Q: The target is the antitoxin Xre/MbcA/ParS-like toxin-binding domain-containing protein from Microbacteriaceae.

Target sequence: MGGRRDGDAGDEPARRDDKLWEELVGPFYDITSICRSLDVSPEVARRMVERGELLGLPLRGGEFIFPSRQFGVRVELPPGLPEVLTAMRASLDPWGSALWLFQPSPIEFDGLTAVEMMRAGRLESVLAIAQELGRFWDS

Starting nanobody, numbered sequentially: QVQLVESGGGLVQSGDSLRLSCTASGRYLFILLMGWYRQAPGKRRELVADILINGNTNYADSVKGRFTISRDNTKDTVYLQMNSLKPEDTAVYYCNAFGYRDNEDYWGKGTQVTVSS

Folding the sequences together gives this model.
């Protein structure tokens, strides 16, 4: 029964594809929208992604989309994003990093998301957990 | 490597209620989707209900209004509250989970639900 569902007989799309990811980590900006929102050029936005200053999700063909959920009010990026993303790169691709950043953690963060913890001045706690993820999955 | 353990099946009469539960264990980062499928003799396995890690639910038309799926992410446990059971609900009910990293579905062994007239 692995991998296929009754819905793939043409009735309804499987919930294991792009629709699932948009629901869990979206909505998204494209490069044009993010550049306008941040008031930066596309080249600057790409360098921010490389440095972990902006979370970009790669598409086939090398384009990025950008989860809006990383931003606070007035399109503010979370403090410490480069450190957290760098810590997670050993274990998670950008899509997995977005999942982790945006899901509430009832145990680790008292129901807050990692992004909410970072904005609340609790970066050290977030970074410690992000670093442990690398060791857990590489074992 | 996700193991699923179901409980709560049984024999009941038409109109009764049952509550199924299924707990995931093993090594995983995220379980994105958990749900219940059922299979009656001679029929294909069919979706009953599923629920995303964010709480969004989906139901088969045949069970809407009678069944409720819920999920406790602190325990990685999914529940199916089955009310107003009918003989047509008789089937083996299988827990399903879809994990982030492995891109595969995991299945429980199934639990029998039998609804007599």
């Amino acid at each position: 029964m692995g991998g296929r569902r009754d819905g793939d007989a043409g009735d309804e799309p499987a919930r294991r594809d792009d629709k699932l990811w948009e629901e869990l980590v979206g909505p998204f900006y494209d490069i044009t929208s993010i550049c306008r929102s941040l008031d930066v050029s596309p080249e600057v936005a790409r360098r921010m992604v490389e440095r972990g200053e902006l979370l970009g999700l790669p598409l086939r063909g090398g384009e990025f989309i950008f989860p809006s959920r990383q931003f606070g009010v007035r399109v503010e990026l979370p403090p410490g994003l480069p450190e957290v993303l760098t810590a997670m790169r050993a274990s998670l691709d950008p899509w997995g990093s977005a999942l982790w950043l945006f899901q509430p953690s009832p145990i680790e963060f008292d129901g807050l998301t990692a992004v909410e913890m970072m904005r609340a001045g609790r970066l050290e706690s977030v970074l410690a957990i992000a670093q442990e993820l690398g060791r857990f999955w590489d074992s | 490597q996700v193991q699923l353990v179901e409980s709560g099946g049984g024999l009941v009469q038409s109109g009764d209620s049952l509550r199924l539960s299924c707990t995931a264990s093993g090594r995983y980062l995220f379980i994105l989707l958990m749900g219940w499928y059922r299979q009656a003799p001679g029929k294909r396995r069919e979706l009953v209900a599923d629920i995303l890690i964010n709480g969004n639910t989906n139901y088969a038309d045949s069970v809407k209004g009678r069944f409720t799926i819920s999920r406790d992410n602190t325990k990685d446990t999914v529940y199916l509250q089955m009310n107003s059971l009918k003989p047509e609900d008789t089937a083996v009910y299988y827990c399903n989970a879809f994990g982030y990293r492995d891109n595969e579905d995991y299945w429980g062994k199934g639990t029998q639900v039998t609804v007599s007239s």

A: All structures and mutation effects here are computational predictions, not measurements.

Q: Is Y28P+I53F+N56S+R101P predicted to harm or help the complex?

A: Neither, so the starting design remains the baseline. Binder P28 packs against target F136 and W137, F53 trades target L24 for Q103, and S56 keeps the hydrogen bond to target E23. Binder P101 loses arginine's contacts with target S91 and W137. Gains and losses may cancel.

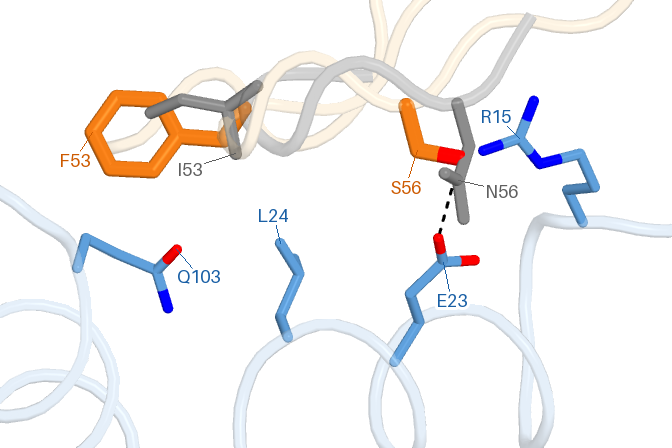
N56S and I53F near target R15, E23, L24 and Q103, with old side chains gray, new ones orange and target residues blue. Throughout, dashed lines are the polar contacts of just the one model drawn; the text follows the consensus of the predictions, so the two can differ.

Q: Is L29F+Y100L a gain, a loss or neutral for binding?

A: A predicted loss, with no reliable placement on the target. In the baseline, binder L29 touches target L92 and W137. Binder Y100, in CDR3, packs against target W21, G96 and L99 and hydrogen-bonds to D93 and the G96 backbone. A leucine side chain cannot form such bonds, though either mutation could be responsible.

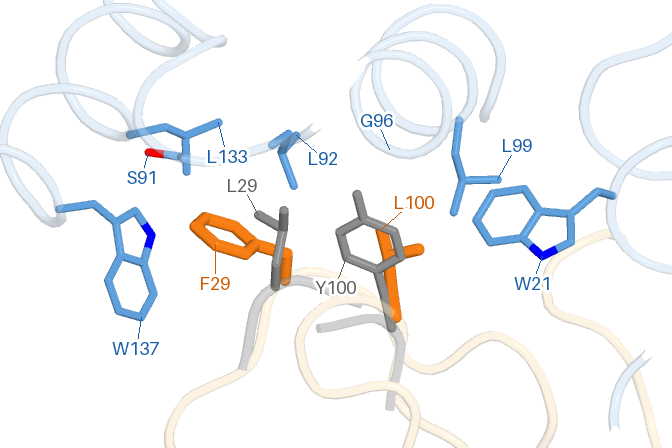
Y100L and L29F near target W21, L92, G96, L99 and W137.

Q: Does R27K+F98S make the binder less effective?

A: No, it is predicted to be about equally effective, and the baseline stays. Binder K27 lies against target F136 and W137, replacing a hydrogen bond to the F136 backbone. Binder S98 gives up the ring's packing on target R16. The pose shifts and sheds other contacts with target R16 and E23, at little apparent cost.

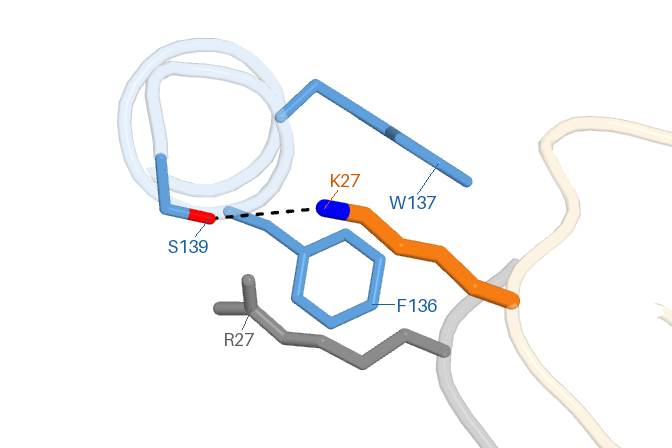
R27K near target F136, W137 and S139.

Q: Would N96T+Y100H strengthen the binder's grip?

A: No, the predicted grip weakens, and the pose becomes uncertain. Both mutations are in CDR3. Threonine may miss the hydrogen bond that binder N96 makes to target R16, while histidine may be too small and polar to replace tyrosine against target W21 and L99.

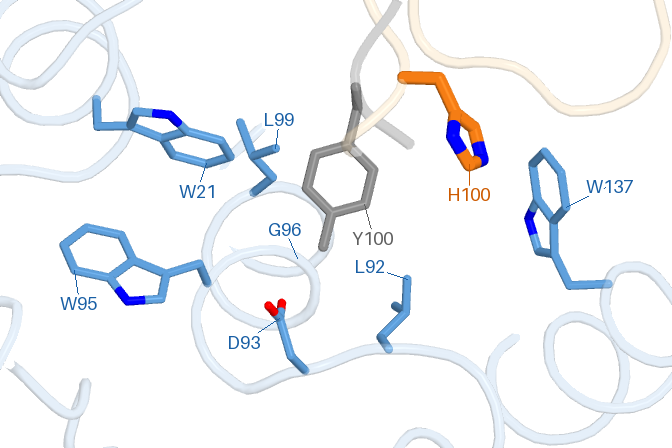
Y100H overlaid on the baseline pose, near target W21, D93, G96 and L99.

Q: Is binding diminished in L29D+D50N+I53V+N96L?

A: Yes, predicted binding is diminished, with no dependable pose to inspect. D50N removes the charge behind a CDR2 salt bridge to target R15, and N96L removes a hydrogen-bonding partner for target R16. L29D and I53V alter hydrophobic side chains facing target L92 and L24, respectively. Any could contribute.

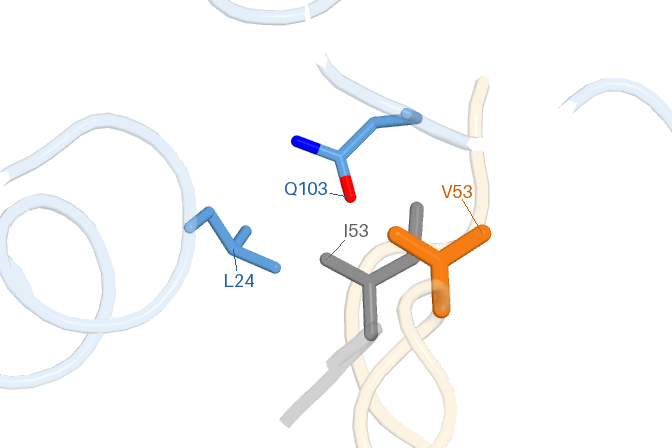
I53V near target L24 and Q103.

Q: Is Y28R+F30D+F98H+Y100Q harmful or helpful?

A: Harmful in the prediction, which settles on no clear arrangement. Binder Y28 only grazes the target in the baseline, but F30 rests against target L99 and W100, F98 against R16, and Y100 against W21 and L99. Making them all more polar plausibly strips away important packing.

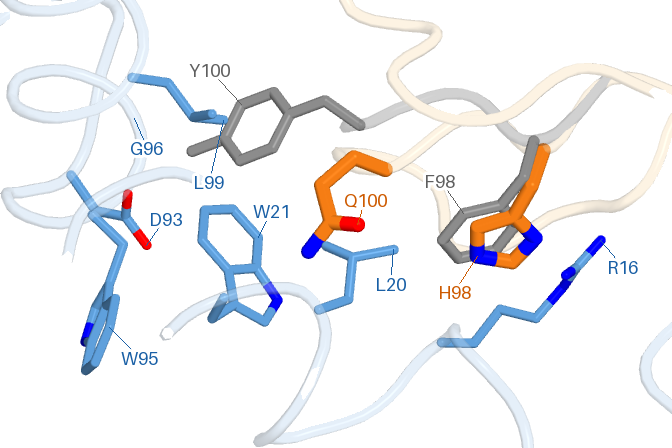
Y100Q and F98H overlaid on the baseline pose, near target R16, W21, D93 and L99.

Q: How would you label Y28P+I53F: gain, loss or neutral?

A: A predicted loss, without a trustworthy pose. Proline restricts the CDR1 backbone, and phenylalanine adds bulk where binder I53 meets target L24. Yet the same pair is tolerated alongside N56S+R101P, and the contacts do not explain the difference.

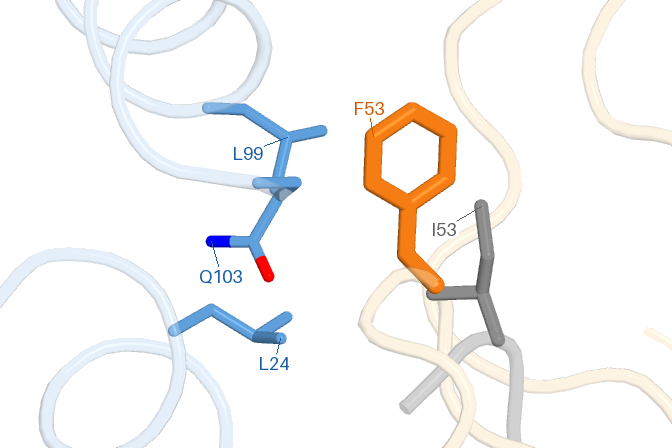
I53F near target L24, L99 and Q103.

Q: Does Y100N render the binder less effective?

A: Yes, it is predicted to be far less effective, and its placement is unresolved. This lone mutation shows that binder Y100 matters. Asparagine can form hydrogen bonds, but probably lacks the reach and surface to engage target D93 while covering W21, G96 and L99.

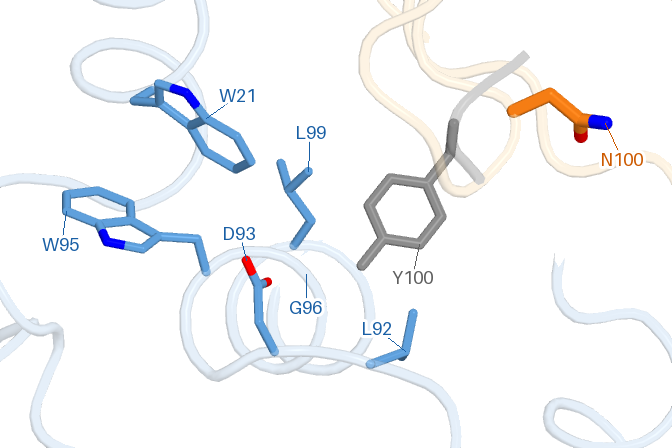
Y100N near target W21, D93, G96 and L99.

Q: Would T57V+F98Y tighten the hold on the target?

A: Yes, predicted binding strengthens, and this becomes the baseline. Binder position 57, in CDR2, only brushes target R15 before and after. Binder Y98 keeps the ring against target R16 and also reaches L20. That broader packing is a plausible reason, although neither mutation is tested alone.

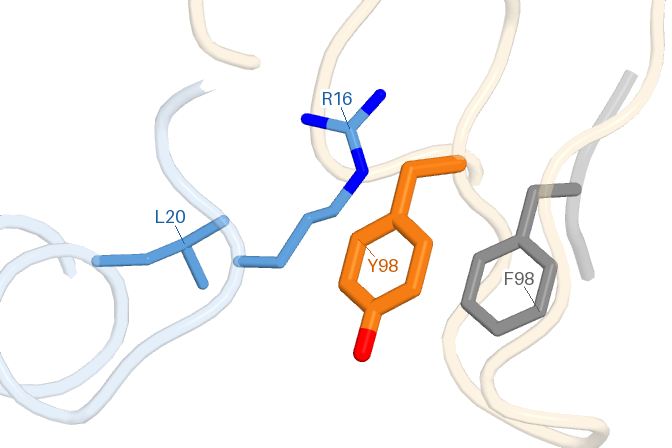
F98Y near target R16 and L20.

Q: Does binding fall in N54I+N56S+Y100W+D105P?

A: Yes, predicted binding falls sharply, leaving no credible pose. In the baseline, binder N54 touches target L24, N56 hydrogen-bonds to target R15 and E23, and D105 forms a salt bridge with target R16. Proline cannot keep that bridge, and tryptophan may fit poorly in the site binder Y100 occupies.

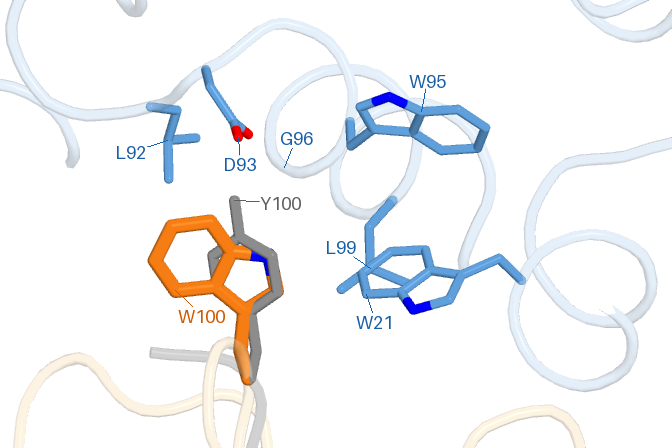
Y100W overlaid on the baseline pose, near target W21, D93, G96 and L99.

Q: Does Y28P+L33D+N56S+N103D help or harm the complex?

A: It is predicted to do great harm, and the binder cannot be placed reliably. Binder L33, in CDR1, packs against target R15, and aspartate there may be costly to bury, even beside arginine. N56S shortens a hydrogen-bonding side chain, while binder Y28 and N103 have little contact to lose. The cause is not isolated.

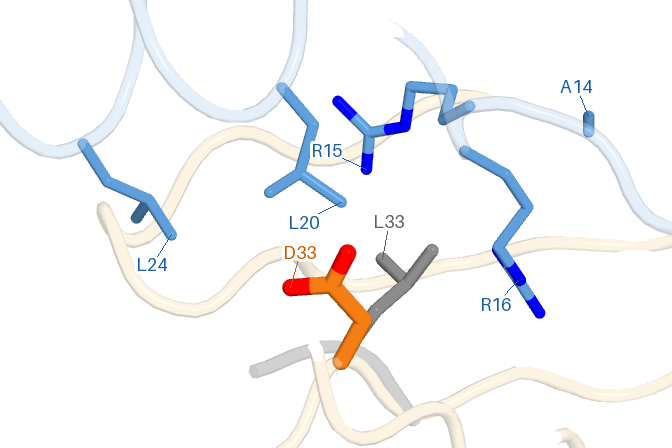
L33D overlaid on the baseline pose, near target R15, R16 and L20.

Q: Is L33V a gain, a loss or neutral?

A: A predicted gain, and it joins the baseline. Where the binder's leucine leans on target R15, valine packs against R16 and L20. The shorter, branched side chain seems to fit this helix better while keeping the contact hydrophobic.

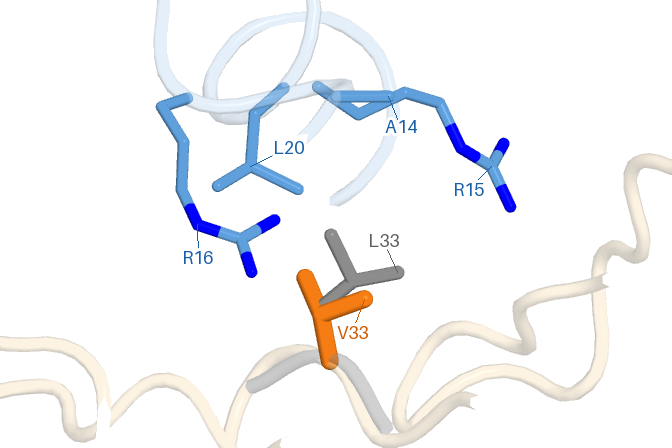
L33V near target A14, R15, R16 and L20.

Q: Does N103M leave the binder less effective?

A: Yes, it is predicted to bind less well. Binder N103, in CDR3, has no consistent partner, whereas methionine touches target G2. The pose shifts: binder Y98 gains a hydrogen bond to target D17, but binder R27 leaves target W137, and framework Y37 leaves target P13 and A14. The exchange appears unfavorable.

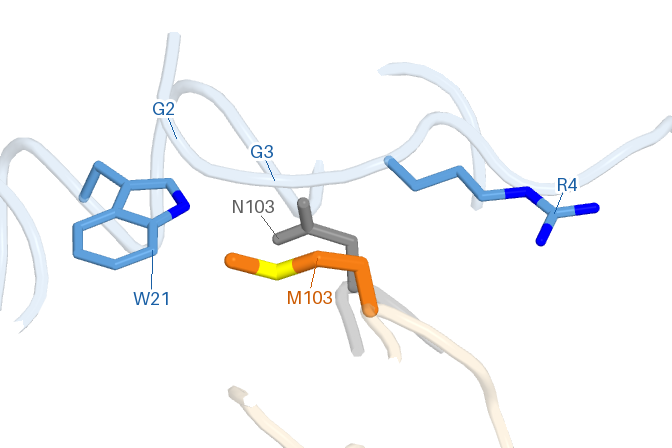
N103M near target G2, G3, R4 and W21.

Q: Would I53Q+Y100F strengthen the grip?

A: No, the modelled grip is much weaker, with no convincing pose. Phenylalanine keeps the ring of binder Y100 but lacks its hydrogen-bonding hydroxyl, suggesting that packing alone is insufficient. However, I53Q also puts a polar group where the binder meets target L24 and Q103, so the hydroxyl's role remains an inference.

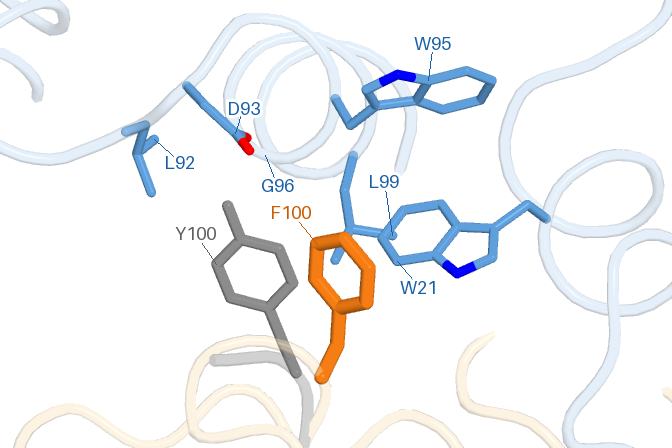
Y100F overlaid on the baseline pose, near target W21, D93, G96 and L99.

Q: Is binding diminished in I53V+R101P+N103M+E104R?

A: No, predicted binding is enhanced, and all four mutations enter the baseline. Binder V53 still meets target L24 and Q103. Binder P101 keeps contact with target W137 but loses the hydrogen bond to S91, and R104 only skims the target. The pose shifts, with binder Y98 bonding to target D17, binder L32 leaving target W21, and binder Y37 leaving target P13 and A14.

Binder M103 now lies against target W21, an aromatic surface well suited to methionine. Since N103M alone is unfavorable, its effect seems to depend on the accompanying mutations.

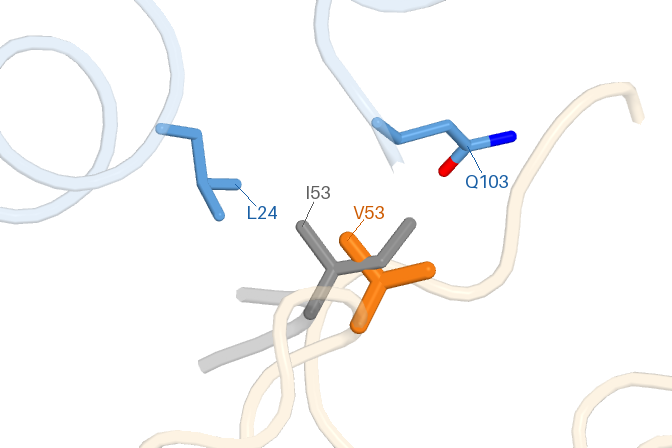
I53V near target L24 and Q103.

Q: Is R27P+Y28F+F30W+Y98T harmful or helpful?

A: Harmful, by prediction. Binder W30 adds target L92 to its contacts with L99 and W100, but P27 and F28 have no steady partners. Binder T98 hydrogen-bonds to target R16, giving up tyrosine's bond to D17 and packing on R5 and L20. Binder L29, V53 and T74 also lose contacts, so the losses probably outweigh the additions.

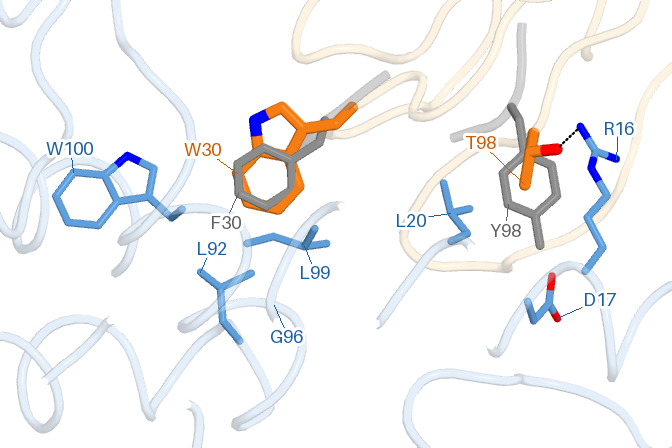
F30W and Y98T near target R16, D17, L20, L92, L99 and W100.

Q: Would you call L29E+G99L a gain, a loss or neutral?

A: A predicted gain, making it the baseline. Binder E29 keeps contact with target L92 but releases L133 and W137, and the binder's new L99 has no stable target contact. Binder F30 now also reaches target L92 and G96, and binder N54 hydrogen-bonds to target E23. Meanwhile, binder R27 and P101 leave target W137, and Y100 loses its bond to the target G96 backbone. Replacing glycine may stiffen CDR3, but neither mutation can be credited separately.

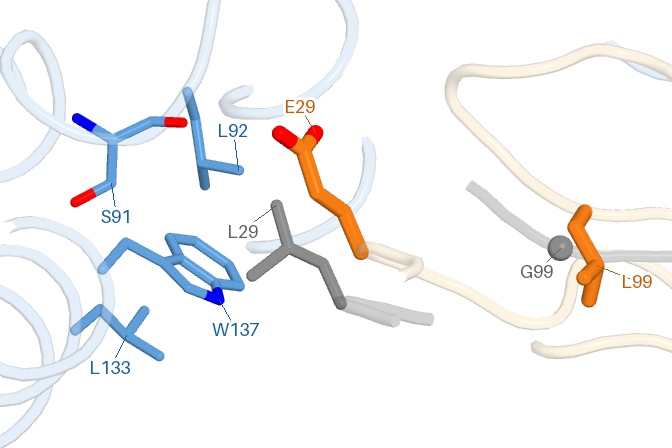
L29E and G99L near target S91, L92, L133 and W137.

Q: Which design is best overall?

A: The one carrying L29E+L33V+I53V+T57V+F98Y+G99L+R101P+N103M+E104R. It is predicted to bind far better than the starting design, with a confidently modelled interface.

Final sequence: QVQLVESGGGLVQSGDSLRLSCTASGRYEFILVMGWYRQAPGKRRELVADILVNGNVNYADSVKGRFTISRDNTKDTVYLQMNSLKPEDTAVYYCNAYLYPDMRDYWGKGTQVTVSS

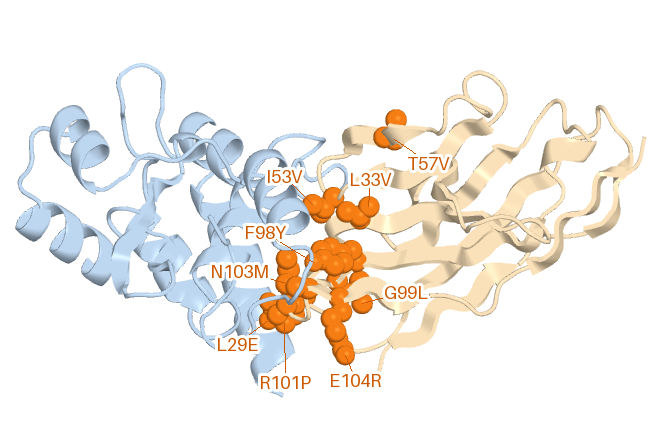
The whole final complex, with the target pale blue, the binder pale orange and side chains that differ from the start as orange spheres.

Q: What does this target want from a binder?

A: The predictions favor hydrophobic packing on its helices, edged by polar contacts. The clearest preference is tyrosine at binder position 100, covering target W21, G96 and L99 while bonding to D93. Nearby in CDR3, the favored design has Y98 against target R16, D17 and L20, M103 against target D17 and W21, and an acidic D105 paired with target R16.

In CDR1, it places aromatic F30 against target L92, G96, L99 and W100, with aliphatic L32 and compact V33 against target L20. In CDR2, hydrophobic L52 and V53 cover target L24, while N54 and N56 hydrogen-bond to target E23.

The predictions argue against replacing binder Y100, since every variant that does so fares worse, and against introducing N103M alone. More tentatively, because the evidence comes from combined mutations, they disfavor aspartate at binder positions 30 and 33 and losing the acid at 105.